# Nanobody design against a DUF2087 domain-containing protein

The surface this nanobody covers is made mostly of loops and short strands, where exposed hydrophobic side chains lie among acidic ones and stretches of accessible backbone. It belongs to a DUF2087 domain-containing protein from Mycoplasmatota. All structures and effects on binding described here come from computation, with none measured.

Target sequence: MKFDISDDDFNAFLETYVLSRTPLKFKEVPAKEKRKYMMLCMIIHHIDPTKIYHEFELNDILKPMVDDYVMIRRYLVDYGFLNREIDGSKYWVDCDLTEYSKFNKA

Starting nanobody: QVQLVESGGGSVQAGGSLRLSCAASGNTSSINRMGWFRQAPGKEREGVAALLVKRRTAYYADSVKGRFTVSLDNAKNTVYLQMNSLKPEDTALYYCAALYRERDDDNGGLYTKYYWGQGTQVTVSA

Residues are numbered sequentially along each chain, not by an antibody scheme. Swaps are always in the binder, and each design is compared with the working design, the best one up to that point.

At the start, the binder's CDR1 and CDR2 loops face target Pro49 and the stretch from Val93 to Glu99. CDR3 and the framework cover target Ile52, Asn83, Ile86 and Trp92.

## The CDR loops and the surface around target Trp92 and Asp96

What does R55K/T57D do in CDR2?

Prediction: The design ranks far worse, and no reliable complex is modelled. Binder Arg55 had formed salt bridges with target Asp96 and Glu99, while Thr57 grazed Asp96. An aspartate at 57 would put negative charge beside negative charge, a plausible cause, although the swaps are not separated here.

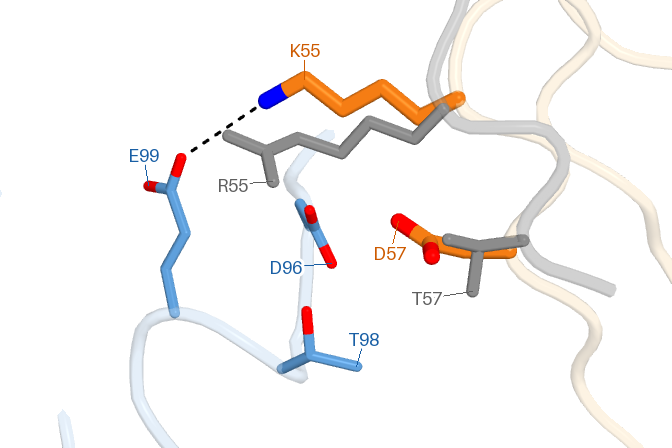
Close-up of R55K/T57D near target Asp96 and Glu99, with old side chains gray, new ones orange and target residues blue. Here and below, any dashes link polar atoms that lie close in one sampled model; the text goes by what most predictions agree on, which may be fewer bonds.

How does R33Y/L110I/Y114K, spanning CDR1 and CDR3, fare?

Prediction: This is a much poorer predicted binder, with no dependable placement on the target. Binder Arg33 had hydrogen-bonded to the backbone of target Pro49 and Val93, Tyr114 had rested against Ile52 and Trp92, and Leu110 had only brushed Asn83. Losing either arginine's hydrogen-bond donors or the aromatic ring could be costly.

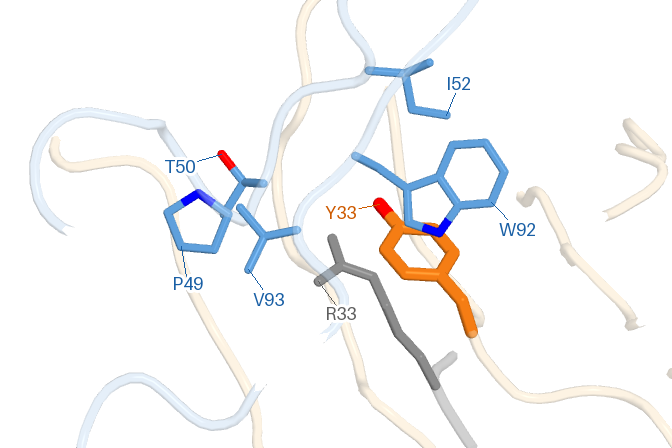
R33Y beside target Pro49, Trp92 and Val93.

What follows from A50T/Y59N in CDR2?

Prediction: A far weaker binder is expected, and its position is uncertain. Binder Tyr59 had lain against target Pro49 and Leu97 and hydrogen-bonded to the Leu97 backbone. Asparagine is probably too short and polar to do both jobs, and threonine adds bulk where Ala50 skimmed target Pro49 and Thr50.

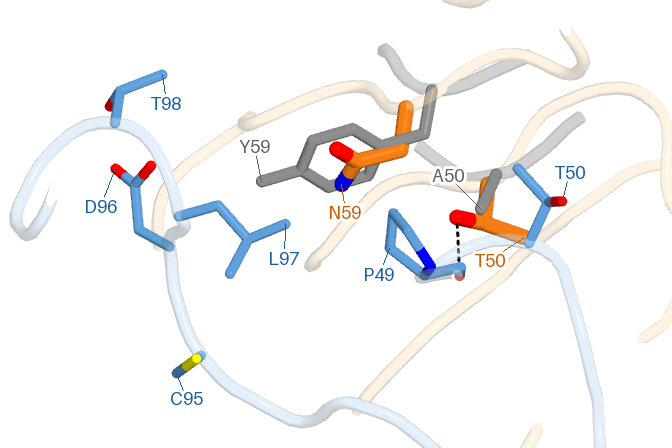
A50T/Y59N near target Pro49, Thr50 and Leu97.

What happens with T112N/Y114W in CDR3?

Prediction: The design ranks far better and becomes the working design. Binder Trp114 meets target Ile52 and Trp92 as tyrosine did, and its larger ring may cover this hydrophobic patch more fully. Asn112 stays against target Trp92, though in this model it lacks threonine's hydrogen bond to Asn83. Elsewhere, binder Thr57 gains a hydrogen bond to target Asp96. Neither swap can take the credit alone.

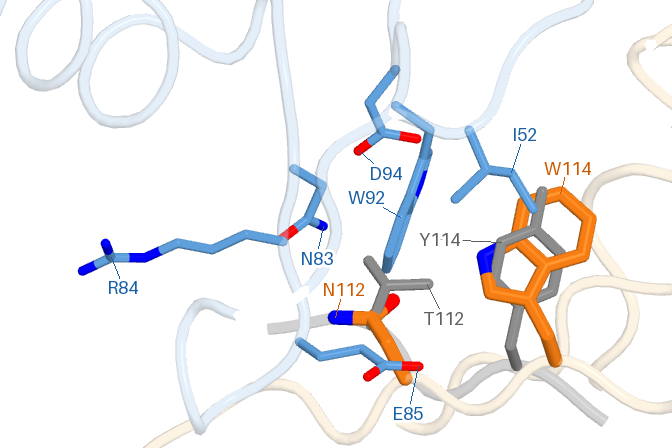
T112N/Y114W near target Ile52, Asn83 and Trp92.

## The face against target Pro49 and Leu97

What is the effect of R33L/A50Y?

Prediction: It gives a much poorer predicted binder with no convincing pose. Leucine's side chain cannot make the hydrogen bonds that binder Arg33 offered the target backbone. Binder Ala50 already touches target Thr50, so a tyrosine may also find too little room.

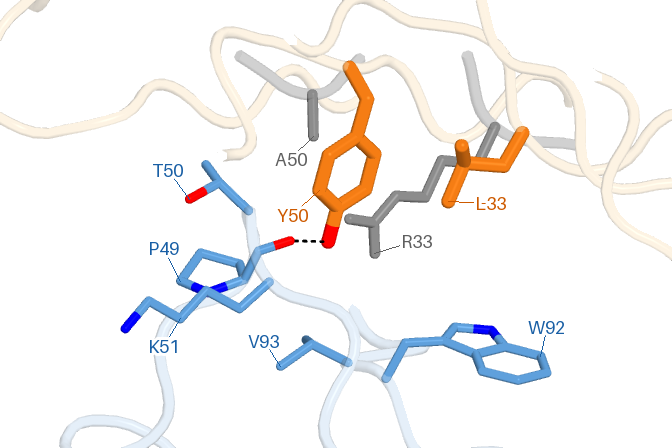
R33L/A50Y near target Pro49, Thr50 and Val93.

How does Y59L/L99I, in CDR2 and CDR3, compare?

Prediction: The design ranks worse. Binder Leu59 keeps the contact with target Pro49 but loses tyrosine's packing with Leu97 and its hydrogen bonds to Asp96 and the Leu97 backbone. Binder Arg55 also loses its salt bridge to target Asp96, while Asn112 gains a hydrogen bond to Asn83. Since Ile99 still meets target Trp92, position 59 is the likelier source of the decline.

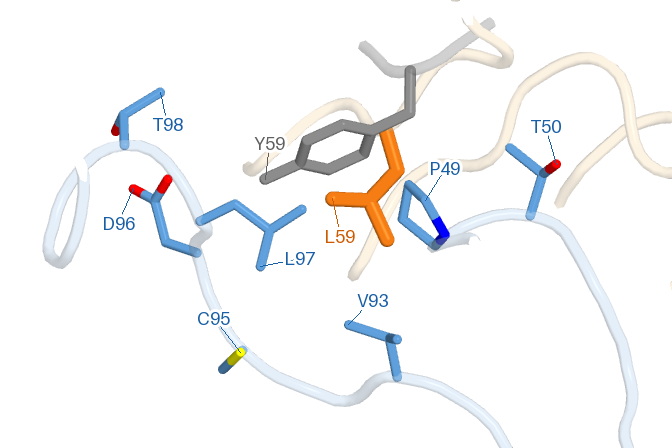
Y59L near target Pro49, Asp96 and Leu97.

What does R33W/A50L/Y59I do?

Prediction: It is expected to be a far weaker binder, and the complex cannot be modelled with confidence. The swaps remove binder Arg33 and Tyr59, both hydrogen-bonded to the target backbone, and enlarge Ala50 against target Thr50. Hydrophobic bulk appears not to replace those polar contacts.

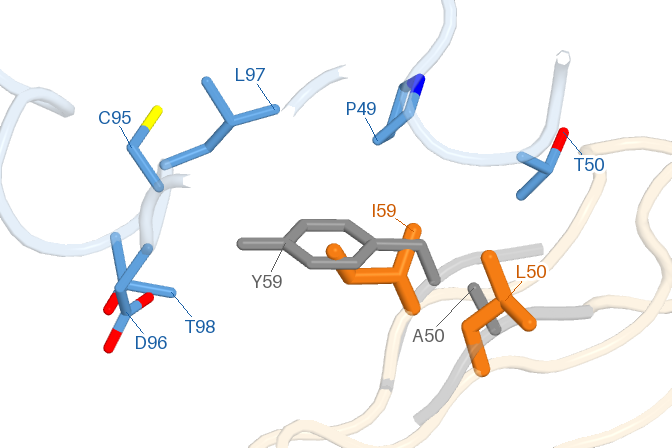
A50L/Y59I near target Pro49, Thr50 and Leu97.

And what of Y59W/L99W/R101N?

Prediction: This design ranks far worse, without a trustworthy pose. Tryptophan keeps position 59 aromatic but changes its shape and lacks the hydroxyl. A second tryptophan may crowd target Trp92 where binder Leu99 fitted, and Asn101 cannot keep binder Arg101's salt bridge to target Asp94. Any of these could contribute.

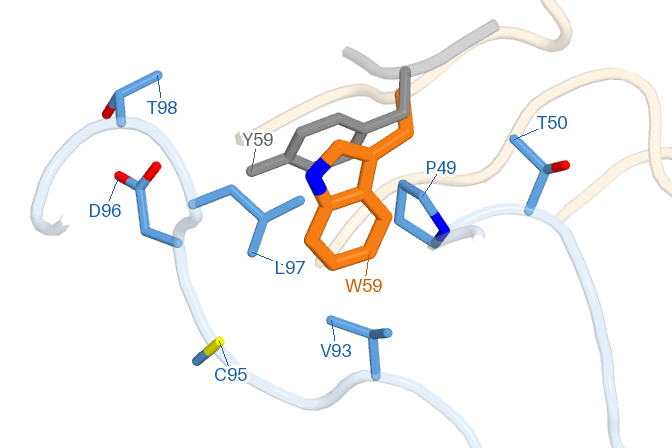
Y59W near target Pro49, Asp96 and Leu97.

## Loop positions away from the target

What does the single CDR2 swap R56G bring?

Prediction: The result is a better predicted binder, and Gly56 joins the working design. Neither side chain has a lasting contact with the target, so contacts do not explain the gain. Glycine permits backbone angles that other residues disfavor, which may suit this loop.

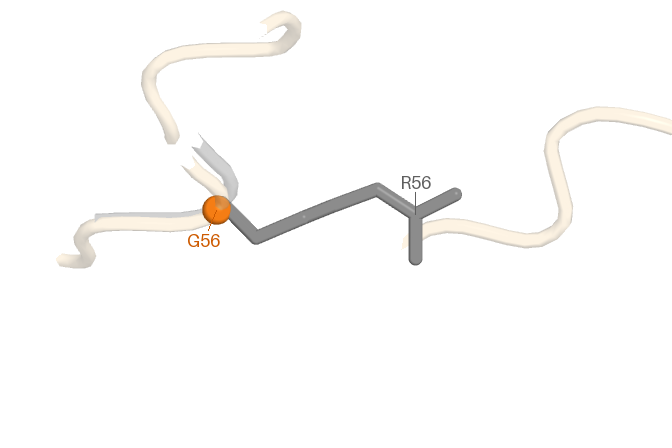
R56G, with no target residue near enough to draw.

How does D104S in CDR3 fare?

Prediction: The design ranks about the same, and Asp104 stays. Neither aspartate nor serine engages the target, so the charge here seems to matter little.

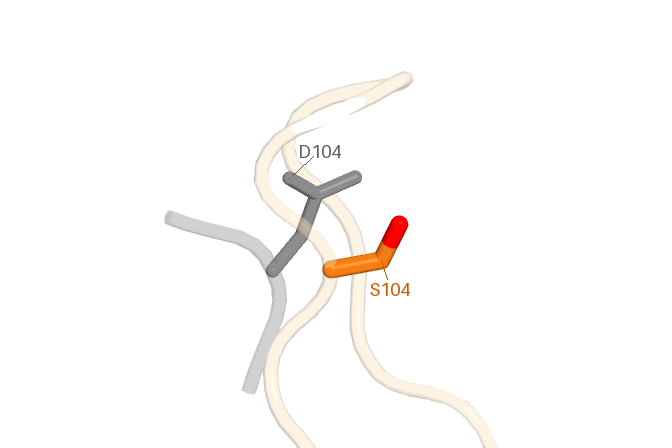
D104S, with no target residue close enough to show.

## CDR2 along target Asp94 to Leu97

What results from L52V/Y59P?

Prediction: A much weaker binder is expected, with no reliable placement. Valine is shorter than binder Leu52, which rested on target Asp96. Proline removes Tyr59's ring and hydroxyl and may distort the binder strand that carries it.

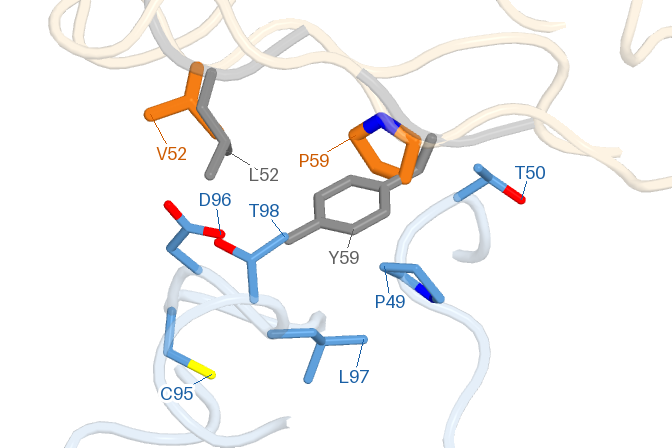
L52V/Y59P near target Pro49, Asp96 and Leu97.

What happens with R55K/T57V?

Prediction: The design ranks better, and both swaps are carried forward. Binder Lys55 gives up arginine's salt bridges to target Asp96 and Glu99 and lies against Cys95. Val57 still touches target Asp96, without threonine's hydrogen bond. Binder Leu52 shifts from target Asp96 to Asp94 and Cys95, Arg33 gains contact with target Trp92, and binder Glu44 is no longer near the like-charged target Glu57. Closer packing may outweigh the lost polar contacts.

Lys55 also appeared in R55K/T57D. The contrast points to Asp57 as the problem there, although the working design has since changed.

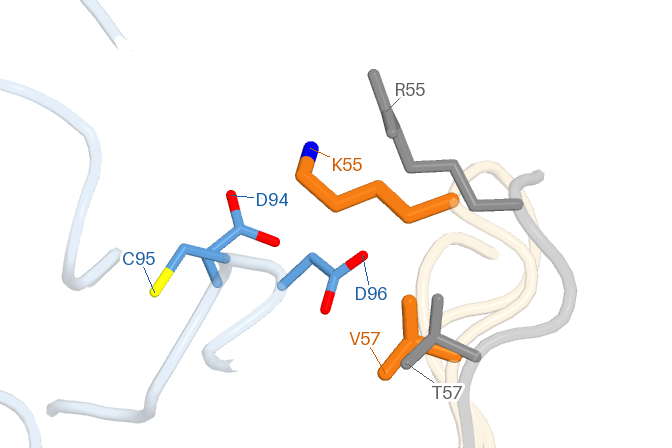
R55K/T57V near target Asp94, Cys95 and Asp96, with the old binder superimposed on the new pose.

How does L52V/Y59E compare?

Prediction: It is a far poorer predicted binder, and its pose is unresolved. Binder Tyr59 had been hydrogen-bonded to the backbone of target Cys95 and Leu97. Glutamate removes the ring and brings negative charge near target Asp96, while Val52 may fall short of target Asp94 and Cys95.

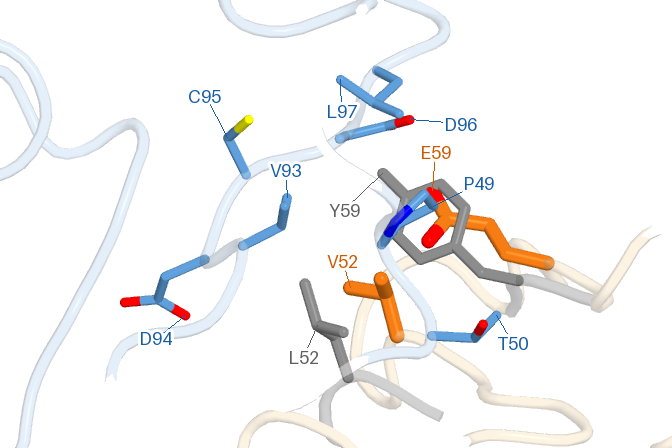
L52V/Y59E near target Pro49, Asp94, Cys95 and Leu97.

What does L52N do on its own?

Prediction: The design ranks far worse. Binder Leu52 had sat against target Asp94 and Cys95, whereas Asn52 keeps no stable contact. Binder Arg33, Lys55 and Trp114 also lose their packing with target Trp92, Cys95 and Glu85, respectively, and binder Glu44 again approaches target Glu57. The residues are similar in size, so leucine's hydrophobic character probably helps seat the wider interface.

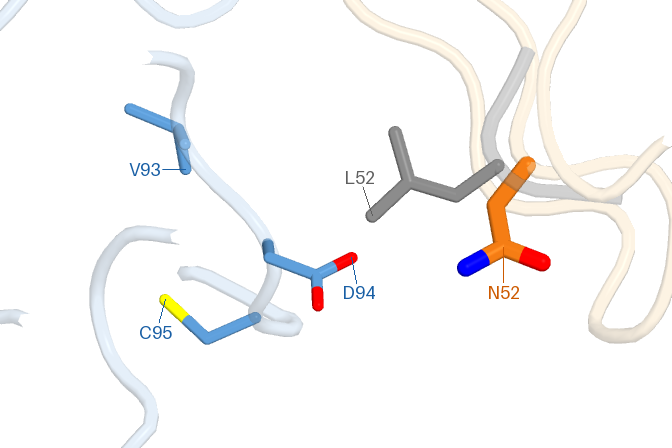
L52N beside target Val93, Asp94 and Cys95.

## The flanks of CDR2 and CDR3

What is the effect of V53I?

Prediction: Expected binding is essentially unchanged, and the swap is set aside. Neither residue holds a contact with the target, so the extra carbon has little to act on.

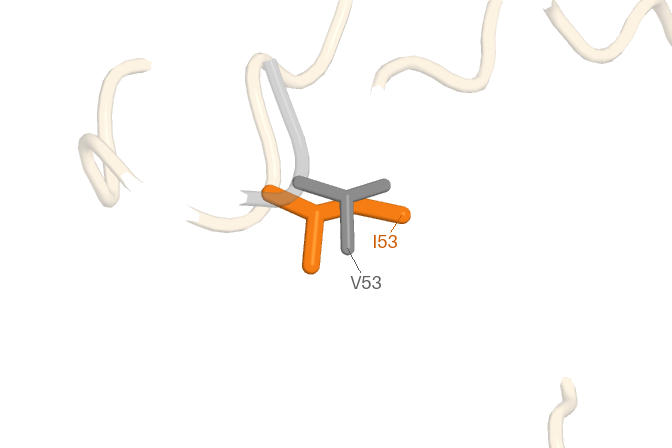
V53I, with no target residue in drawing range.

What follows from K55P/N112P?

Prediction: This is expected to be a weaker binder. Binder Pro55 touches target Asp96, where lysine touched Cys95. Pro112 stays against target Trp92 but loses the hydrogen bond that Asn112 makes to target Asn83 in the working design. That loss, or proline's constraint on either loop, could explain the decline.

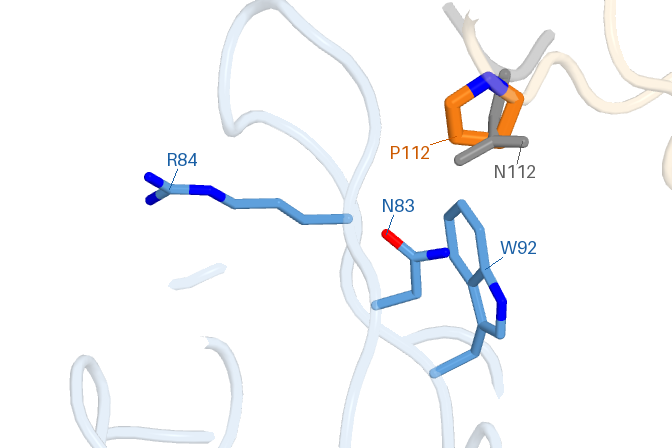
N112P near target Asn83, Arg84 and Trp92.

How does V53I/A58T/E102L fare?

Prediction: It ranks better and becomes the working design. None of these positions contacts the target steadily, before or after. Binder Trp114 gains a backbone hydrogen bond with target Glu85, but Arg33 loses contact with target Trp92, Leu52 leaves Cys95, and Glu44 returns near target Glu57. The contacts give no clear explanation. Since V53I alone was neutral, the other swaps or the combination probably matter.

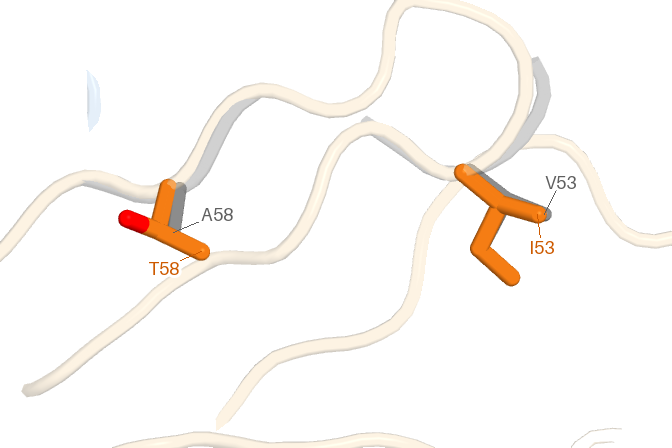
V53I/A58T, with no target residue near enough to draw.

What does K55Y/K113R do?

Prediction: The design ranks about level with the working design and is not kept. Binder Tyr55 meets target Asp94 and Cys95, as lysine now does, and adds a hydrogen bond to the Asp94 backbone. Arg113, like lysine, only grazes target Glu85. An added hydrogen bond need not improve the prediction.

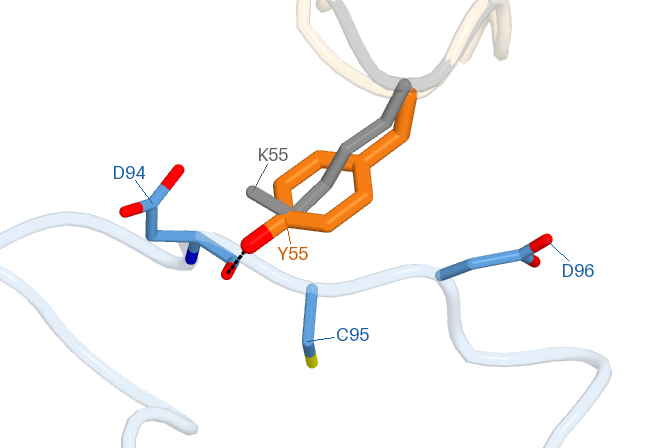
K55Y near target Asp94, Cys95 and Asp96.

## What this target wants from a binder

The best design carries V53I/R55K/R56G/T57V/A58T/E102L/T112N/Y114W. It ranks far better than the start, and its interface is predicted with confidence.

Final nanobody: QVQLVESGGGSVQAGGSLRLSCAASGNTSSINRMGWFRQAPGKEREGVAALLIKKGVTYYADSVKGRFTVSLDNAKNTVYLQMNSLKPEDTALYYCAALYRLRDDDNGGLYNKWYWGQGTQVTVSA

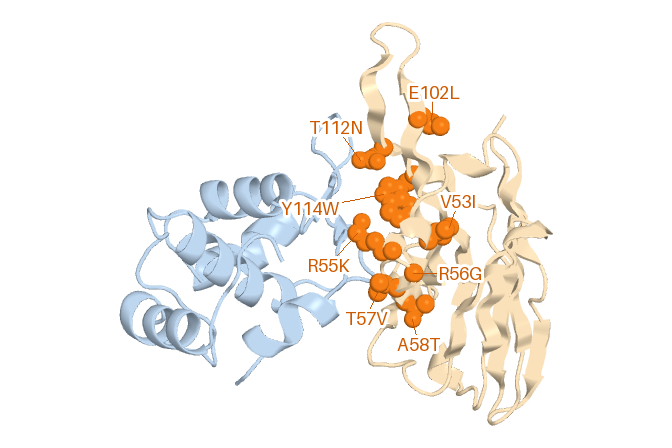
The final complex, with the target pale blue, the binder pale orange and side chains that differ from the start as orange spheres.

The predictions favor hydrophobic cover for target Ile52 and Trp92, supplied by binder Trp114 together with Leu99 and framework Phe37 and Trp116. Nearby, binder Tyr111 touches target Ile86, and Asn112 hydrogen-bonds to target Asn83 and the Arg84 backbone.

They also favor side chains that reach the target backbone: binder Arg33 for Pro49 and Val93, and binder Tyr59 for Cys95 and Leu97. Every design replacing either ranked lower, though always with other swaps present.

Along target Asp94 to Asp96, packing seems to count for more than salt bridges. The favored binder residues are hydrophobic Leu52 and Val57, with lysine or tyrosine at 55 and glycine at 56. The predictions argue most directly against polar asparagine at 52. Evidence from combined swaps also discourages acidic residues at 57 or 59, side chains larger than alanine at 50, and prolines in the contacting loops.